# A nanobody on the helical face of a TIGR02391 family protein

The nanobody covers a mostly helical surface of the TIGR02391 family protein from Neisseria gonorrhoeae, where exposed hydrophobic side chains lie among charged ones and loops line the edge.

Target sequence: MHQDLHTACNDFYNEKKDYLSAAIEAVKVFEDKVQKQTGLHSIDGRELIEKAFGSKKSMLLLTNNKTQAEQNLEDGLEQLACGTWTGFRNPVQHELRANLSPSIFNDKDALDLISLVSYLLRKVEQTKKRAKPTSP

Starting nanobody: QVQLVESGGGLVRTGGSLRLSCAASGSGSEFGLFKWYRQAPGLQREWIATIYPNGRTFYASSVEGRFTGSRENEETVYLYLNNLEPEDTAVYYCEVFDIDRFRFYWGQGTQVTVSS

This is the structural model for those sequences.
């Protein structure tokens, strides 16, 4: 598990058994990292992810982005990050609206989401800024 | 626009009590969990309590047994600070999750100062 996630989530997950808070903190850590890496501090969520990643107009690159295979890896990262955001948002909204206790968003769902965010964080740290002028 | 208004801070002597209030408002907003944080001078912001829509609460170990969070309604929560010590001196912040916007909003904070 990425150290920043352990720091942010461990107490909520293991000590307080507040799995929804642990998952929310994990997504906040990811968003903050992408905002810092891109410099886009006023954009969040799906818009942030779509500006940050991908082969075409992204601000961050995992590869040299020259071959089709490299471009496919860039687009795959974008799709995975967007899908993770969408797949997390809906269960959280449902959970809070239905006022569930215990939740349908359980300890395993939270752990799986945190693990997925850990993977994404490691990929973000491996990216480099694209060498072109960008402005928010 | 979501707005948070914190109140109830002030100067109190060691052993005293205070009640902090946090009121959220915003057109088209549905508020989920509320959180209380505090930040003492020169330290990082510390999470101290979470209050769910159904009133379920969680506390940091540092305040458990002395502080009590409660939820009056969807828009308003309280934090009761009991047996205050000088180490509890901090700016206390409220944070609310707007379910529809999927976004946290912070209040401006309210100062709590505990004197000998």
């Amino acid at each position: 598990m990425h150290q920043d996630l352990h720091t942010a989530c461990n107490d909520f997950y293991n000590e307080k058994k507040d799995y929804l808070s642990a998952a929310i903190e994990a997504v906040k850590v990811f968003e903050d990292k992408v905002q810092k890496q891109t410099g886009l501090h006023s954009i969040d969520g799906r818009e942030l992810i779509e500006k940050a990643f991908g082969s075409k107009k992204s601000m961050l690159l995992l590869t040299n982005n020259k071959t089709q295979a490299e471009q496919n890896l860039e687009d795959g990262l974008e799709q995975l990050a967007c899908g993770t955001w969408t797949g997390f948002r809906n269960p959280v909204q449902h959970e809070l609206r239905a006022n569930l206790s215990p939740s349908i968003f359980n300890d395993k769902d939270a752990l799986d989401l945190i693990s997925l965010v850990s993977y994404l964080l490691r990929k973000v740290e491996q990216t480099k800024k694209r060498a072109k002028p960008t402005s928010p | 626009q979501v707005q948070l208004v914190e109140s109830g801070g002030g100067l109190v002597r060691t052993g005293g009590s205070l009640r902090l209030s946090c009121a959220a408002s915003g057109s088209g907003s549905e508020f989920g969990l509320f959180k209380w944080y505090r930040q003492a001078p020169g330290l990082q912001r510390e999470w101290i309590a979470t209050i769910y829509p159904n009133g379920r609460t969680f506390y940091a170990s540092s305040v458990e047994g002395r502080f009590t969070g409660s939820r009056e309604n969807e828009e308003t929560v309280y934090l009761y600070l009991n047996n205050l010590e000088p180490e509890d001196t901090a700016v206390y912040y409220c944070e609310v999750f707007d379910i529809d916007r999927f976004r946290f909003y912070w209040g401006q904070g309210t100062q709590v100062t505990v004197s000998s």

The structures are computed models, so every effect on binding is a prediction rather than a measurement. Residues are numbered sequentially along each chain, without an antibody scheme. Each variant is made from the baseline, the best design so far.

## CDR2 and CDR3 around target L96 and R97

Together, Y52L, D100A and F102Y in the binder are expected to lower affinity sharply. In the baseline, binder Y52 hydrogen-bonds to target D18 and rests against L20 and L96. Binder D100 forms a salt bridge with target R97, and binder F102 nestles among target W85, F88, R89, V92 and Q93. The variant cannot be placed reliably, so no mutation can be singled out, and the starting design stays.

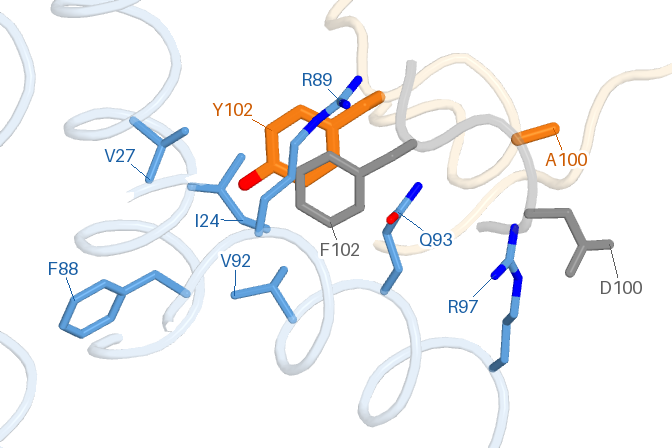
F102Y and D100A near target F88, R89 and R97, with old side chains gray, new ones orange and target residues blue. Throughout, dashed lines are the polar contacts of just the one model drawn; only those that persist from model to model count as bonds in the text.

Against the baseline, N54W with D100E likely wins on binding. Binder position 54 touches target N99 with either side chain. Binder E100 keeps the salt bridge to target R97 but gives up a backbone hydrogen bond to R89, while binder R103 settles against target D44. Glutamate's extra reach may suit the bridge, though the contacts do not clearly explain the gain. Both mutations carry forward.

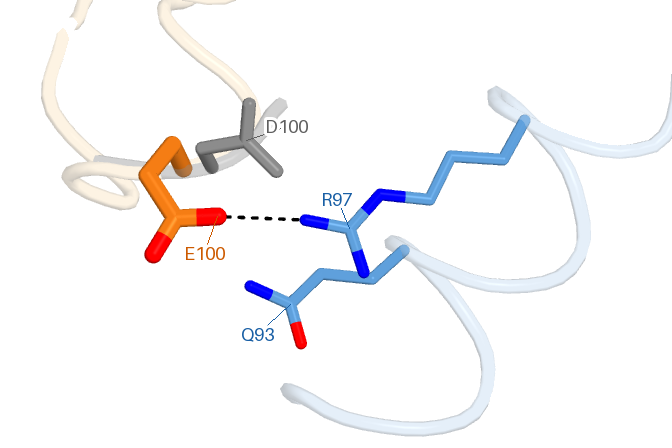
D100E beside target Q93 and R97.

Of the baseline and the E30D, E100W variant, the better predicted binder is the baseline, by far. The shorter binder D30 still pairs with target R97 but no longer packs against it. Binder W100 regains the backbone bond to target R89 and loses the salt bridge. Both mutations thus loosen the hold on target R97, a plausible cause.

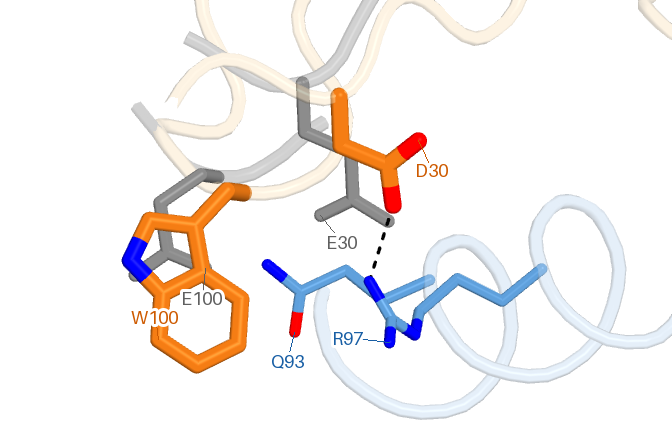
E100W and E30D beside target Q93 and R97.

With R56I and F58L, the binder is likely much looser than the baseline. Binder R56 only grazes the target, and I56 makes no lasting contact. Binder F58 lies against target K16 and D18, whereas leucine reaches only D18, and the hydrogen bonds from binder Y59 and S61 to target K16 vanish. The broad ring may brace this edge.

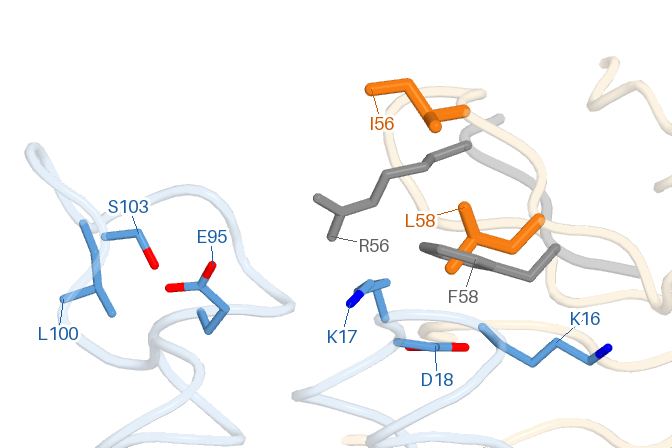
F58L and R56I near target K16, D18, E95 and L100.

The Y52V, I99Y variant's predicted grip is far looser than before. Valine cannot supply the hydrogen bonds that binder Y52 makes to target D18 and S21, and tyrosine may crowd the space binder I99 fills between target Q93, L96 and R97. Both ideas rest on the old contacts, since the variant's placement is uncertain.

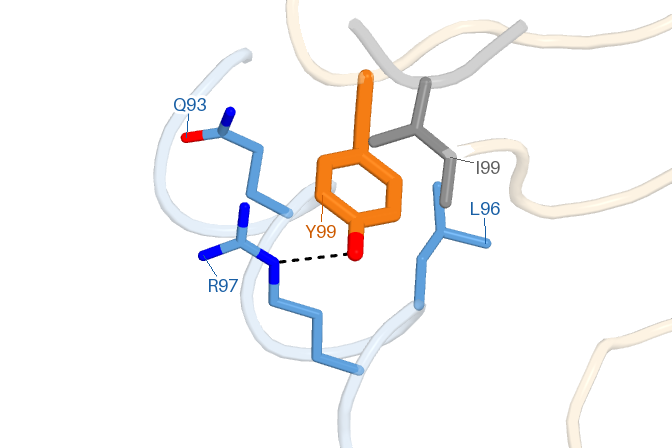
I99Y among target Q93, L96 and R97.

The predicted outcome for W54N with F102V, relative to the baseline, is a gain. The restored binder N54 still touches target N99, suggesting that tryptophan's bulk is dispensable. Binder V102 keeps contact with target W85, R89 and Q93 while releasing F88 and V92. Reduced packing does not readily explain an improvement, and neither mutation is tested alone. Both enter the baseline.

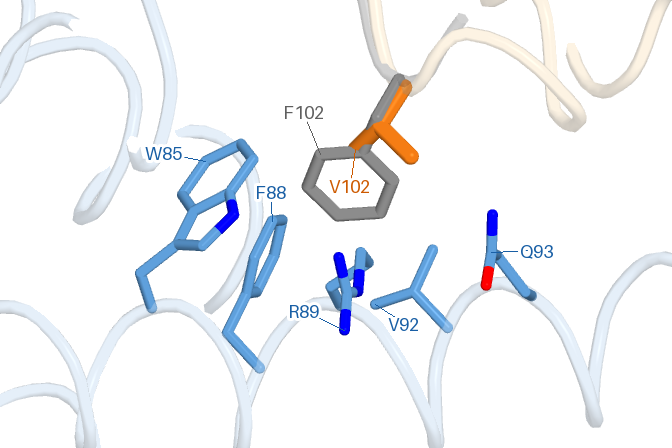
F102V among target W85, F88, R89, V92 and Q93.

## The center and the edge around target D18

L33F and I99N in the binder are expected to lower affinity greatly. Binder L33 only brushes target L20, I24 and L96, but that need not mean there is room for a ring. Asparagine at binder position 99 puts a polar amide where isoleucine covers the hydrophobic target L96. Either could hurt, and no dependable model of the complex separates them.

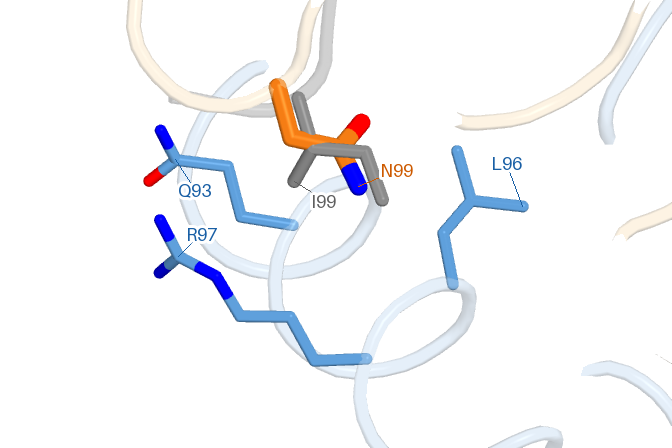
I99N, overlaid on the earlier design's pose, near target Q93, L96 and R97.

Against the baseline, the combination of K35Y, Y52R and F104Y likely loses heavily. It removes the charge that pairs binder K35 with target E25, puts a charge where binder Y52 meets target L20 and L96, and adds a hydroxyl to the ring lying on target I24 and K28. These are plausible costs, but the new contacts are unresolved.

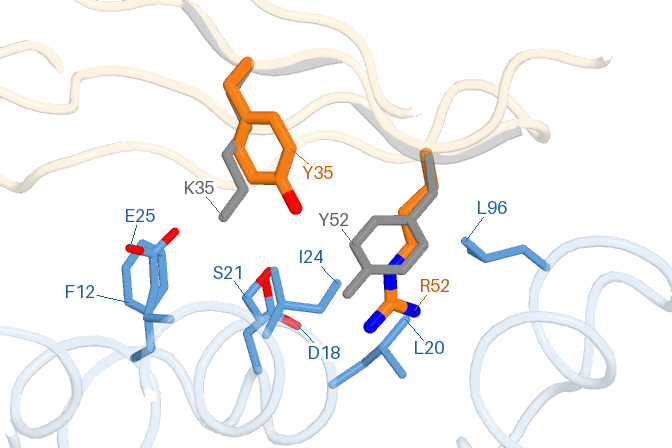
Y52R and K35Y, overlaid on the earlier design's pose, near target D18, L20, E25 and L96.

Between the baseline and the Y52R, Y59R, V102I variant, predictions strongly favor the baseline. Binder Y59 bonds to target K16 through the backbone, which arginine could in principle preserve, and isoleucine only modestly enlarges binder V102. Suspicion therefore falls on Y52R, shared with the previous variant, although no trustworthy bound arrangement emerges to confirm it.

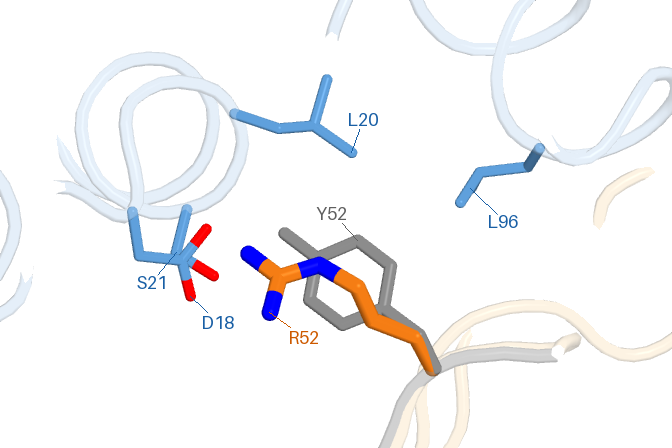
Y52R, overlaid on the earlier design's pose, near target D18, L20, S21 and L96.

F58Y with Y59P likely leaves the binder much looser than the baseline. A backbone hydrogen bond to target K16 survives at binder P59, but binder Y58 only skims target K16 and D18, and binder S61 loses its bond to that lysine. The added hydroxyl or proline's rigid backbone may shift this edge.

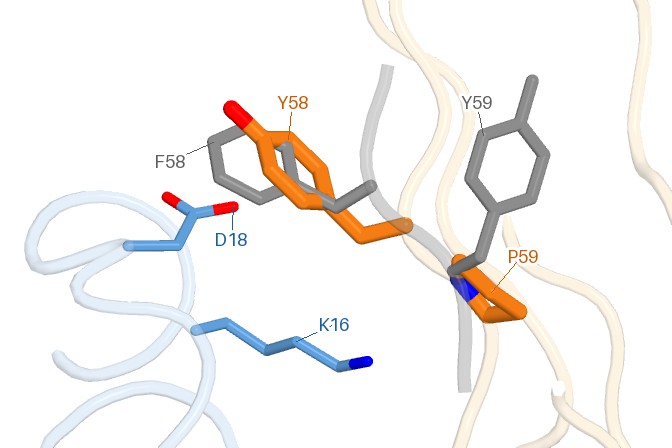
F58Y and Y59P beside target K16 and D18.

The modeled grip of the Y52N, Y59W variant is far weaker than before. Asparagine can form hydrogen bonds, but it lacks the length and flat surface that let binder Y52 span target D18, S21, L20 and L96. Tryptophan adds bulk at a binder position near target K16. With no reliable placement, their shares of the loss are unknown.

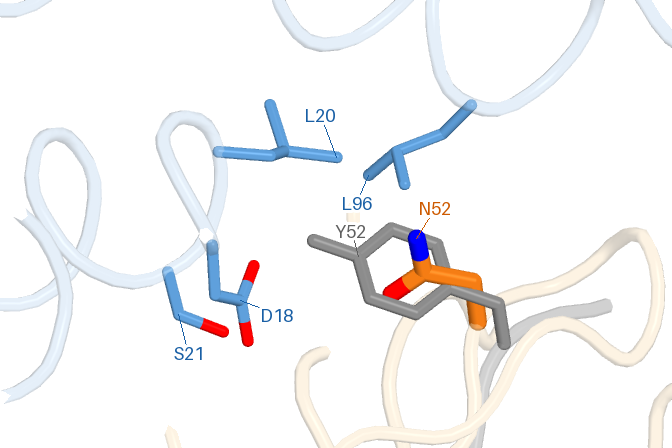
Y52N among target D18, L20, S21 and L96.

For L33F with Y52W, the computed outcome against the baseline is a large loss. Binder L33 and Y52 both border target L20 and L96, so enlarging both may overfill one space. Tryptophan also lacks tyrosine's hydroxyl. The model settles on no convincing complex, so crowding remains an inference.

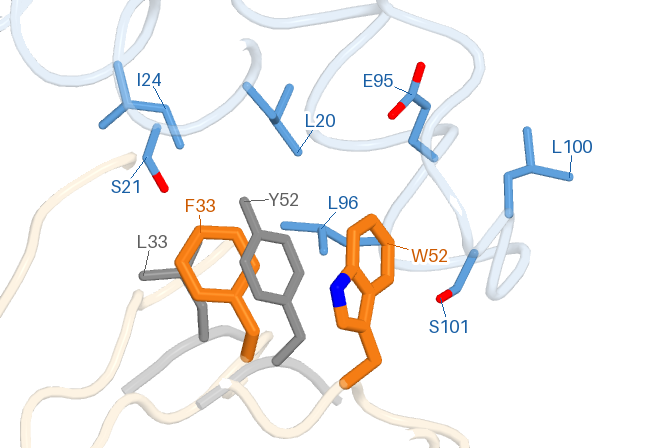
Y52W and L33F near target L20, S21, I24 and L96.

## The target helix bearing I24 and K28, and its neighbors

E100N, V102Y and R103N in the binder are expected to raise affinity. Binder N100 replaces the salt bridge to target R97 with a hydrogen bond. Binder Y102 leaves target W85, keeps R89 and Q93, and reaches I24, V27 and K28, hydrogen-bonding to the backbone of I24. Binder N103 gives up the salt bridge to target D44, and binder E95 loses its own to target K28.

Tyrosine's bridging of two helical stretches may outweigh the lost charge pairs, though it is not isolated. It also appears in the first variant, so its value probably depends on the accompanying mutations. All three carry forward.

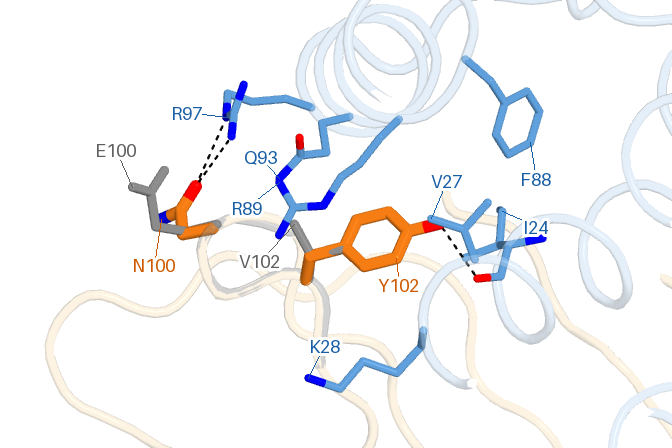
V102Y and E100N, with the old binder overlaid on the new pose, near target I24, V27, K28 and R97.

Against this baseline, the K35F, P53A, F104R variant likely loses by a wide margin. Phenylalanine cannot reproduce the bonds from binder K35 to target S21 and E25, and alanine offers target L96 less surface than binder P53 does. Arginine at binder position 104 would bring positive charge near target K28. The variant's position is too uncertain to test these explanations.

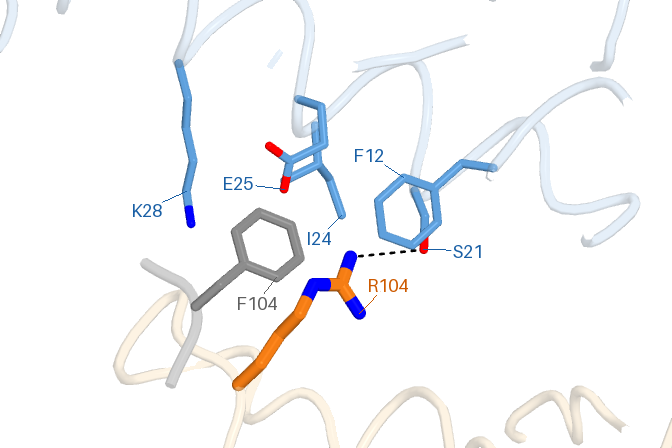
F104R near target I24, E25 and K28.

Of the baseline and the Y52M, P53S, F58K variant, the baseline is predicted to bind far better. Binder M52 retains only target L20, losing D18, S21 and L96. Binder S53 and K58 gain hydrogen bonds to the backbones of target L96 and K17, respectively, but K58 leaves target D18. Binder K35 also switches from target E25 to D11. The new polar contacts apparently cannot repay what is lost.

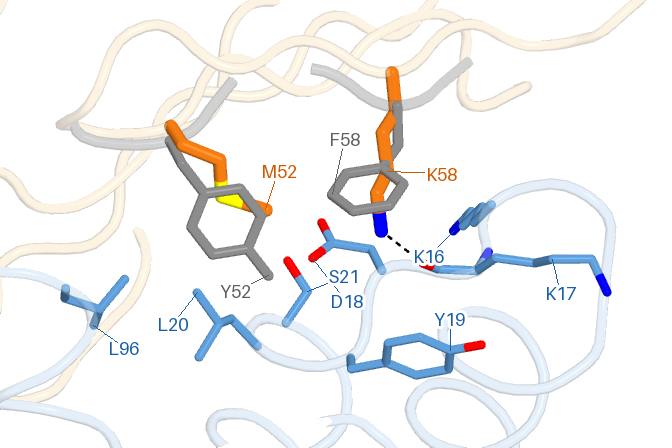
Y52M and F58K near target K17, D18, L20, S21 and L96.

With Y52F, Y102F and N103K, binding is likely much looser than in the baseline. Binder F52 still touches target D18 but makes no hydrogen bonds. Binder F102 leaves target I24, V27 and K28 and returns to the patch around W85 and F88. Binder K103 restores the salt bridge to target D44 without rescuing the variant, which suggests that one or both tyrosine hydroxyls matter more.

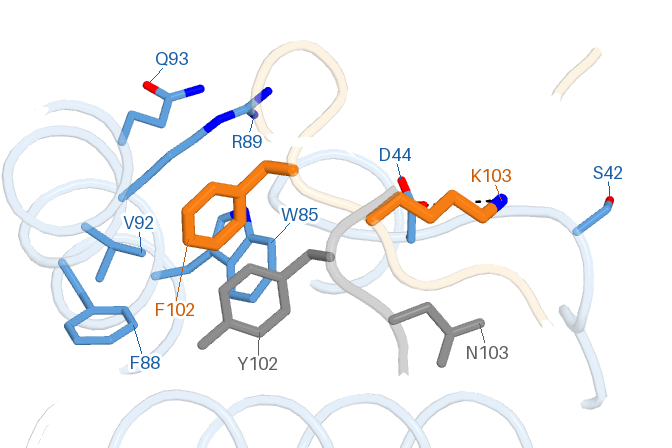
Y102F and N103K near target D44, W85, F88 and R89.

The F58Y, F97L variant's expected grip is far looser than before. Binder Y58 keeps target D18 but loses K17, and binder L97 scarcely reaches target I24 and L96, which phenylalanine covers. Thinner packing at either site could explain the loss, and the baseline stands.

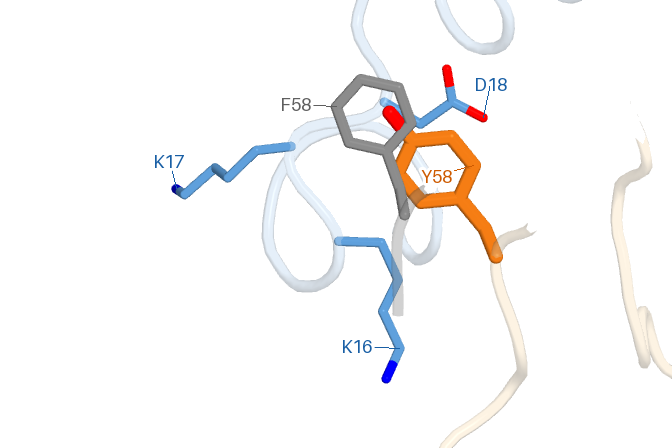
F58Y beside target K16, K17 and D18.

## The whole interface

The best design overall is the E100N, V102Y, R103N variant, which differs from the start by D100N, F102Y and R103N. It is predicted to bind far better than the starting nanobody, and its interface is modeled with confidence.

Final nanobody: QVQLVESGGGLVRTGGSLRLSCAASGSGSEFGLFKWYRQAPGLQREWIATIYPNGRTFYASSVEGRFTGSRENEETVYLYLNNLEPEDTAVYYCEVFDINRYNFYWGQGTQVTVSS

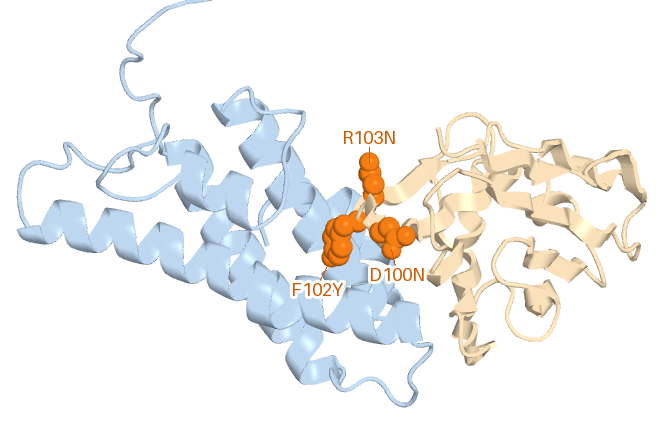
The final complex, with the target pale blue, the binder pale orange and side chains that differ from the start as orange spheres.

The predictions favor binder tyrosines that both pack and hydrogen-bond: Y52 across target D18, L20, S21 and L96, and Y102 between target I24 and R89. Every variant replacing Y52 fares much worse, though always alongside other mutations. Around these, the models favor hydrophobic binder residues, with F58 on target K17 and D18, F97 and I99 on target L96, and F104 on target I24.

Among polar contacts, the favored design pairs binder K35 with target E25, and binder E30 and N100 with target R97. A charge at binder position 100 or 103 appears dispensable. The predictions argue against enlarging binder L33, swapping F58 even for tyrosine, making I99 polar or bulky, or trading central packing and hydrogen bonds for salt bridges at the rim.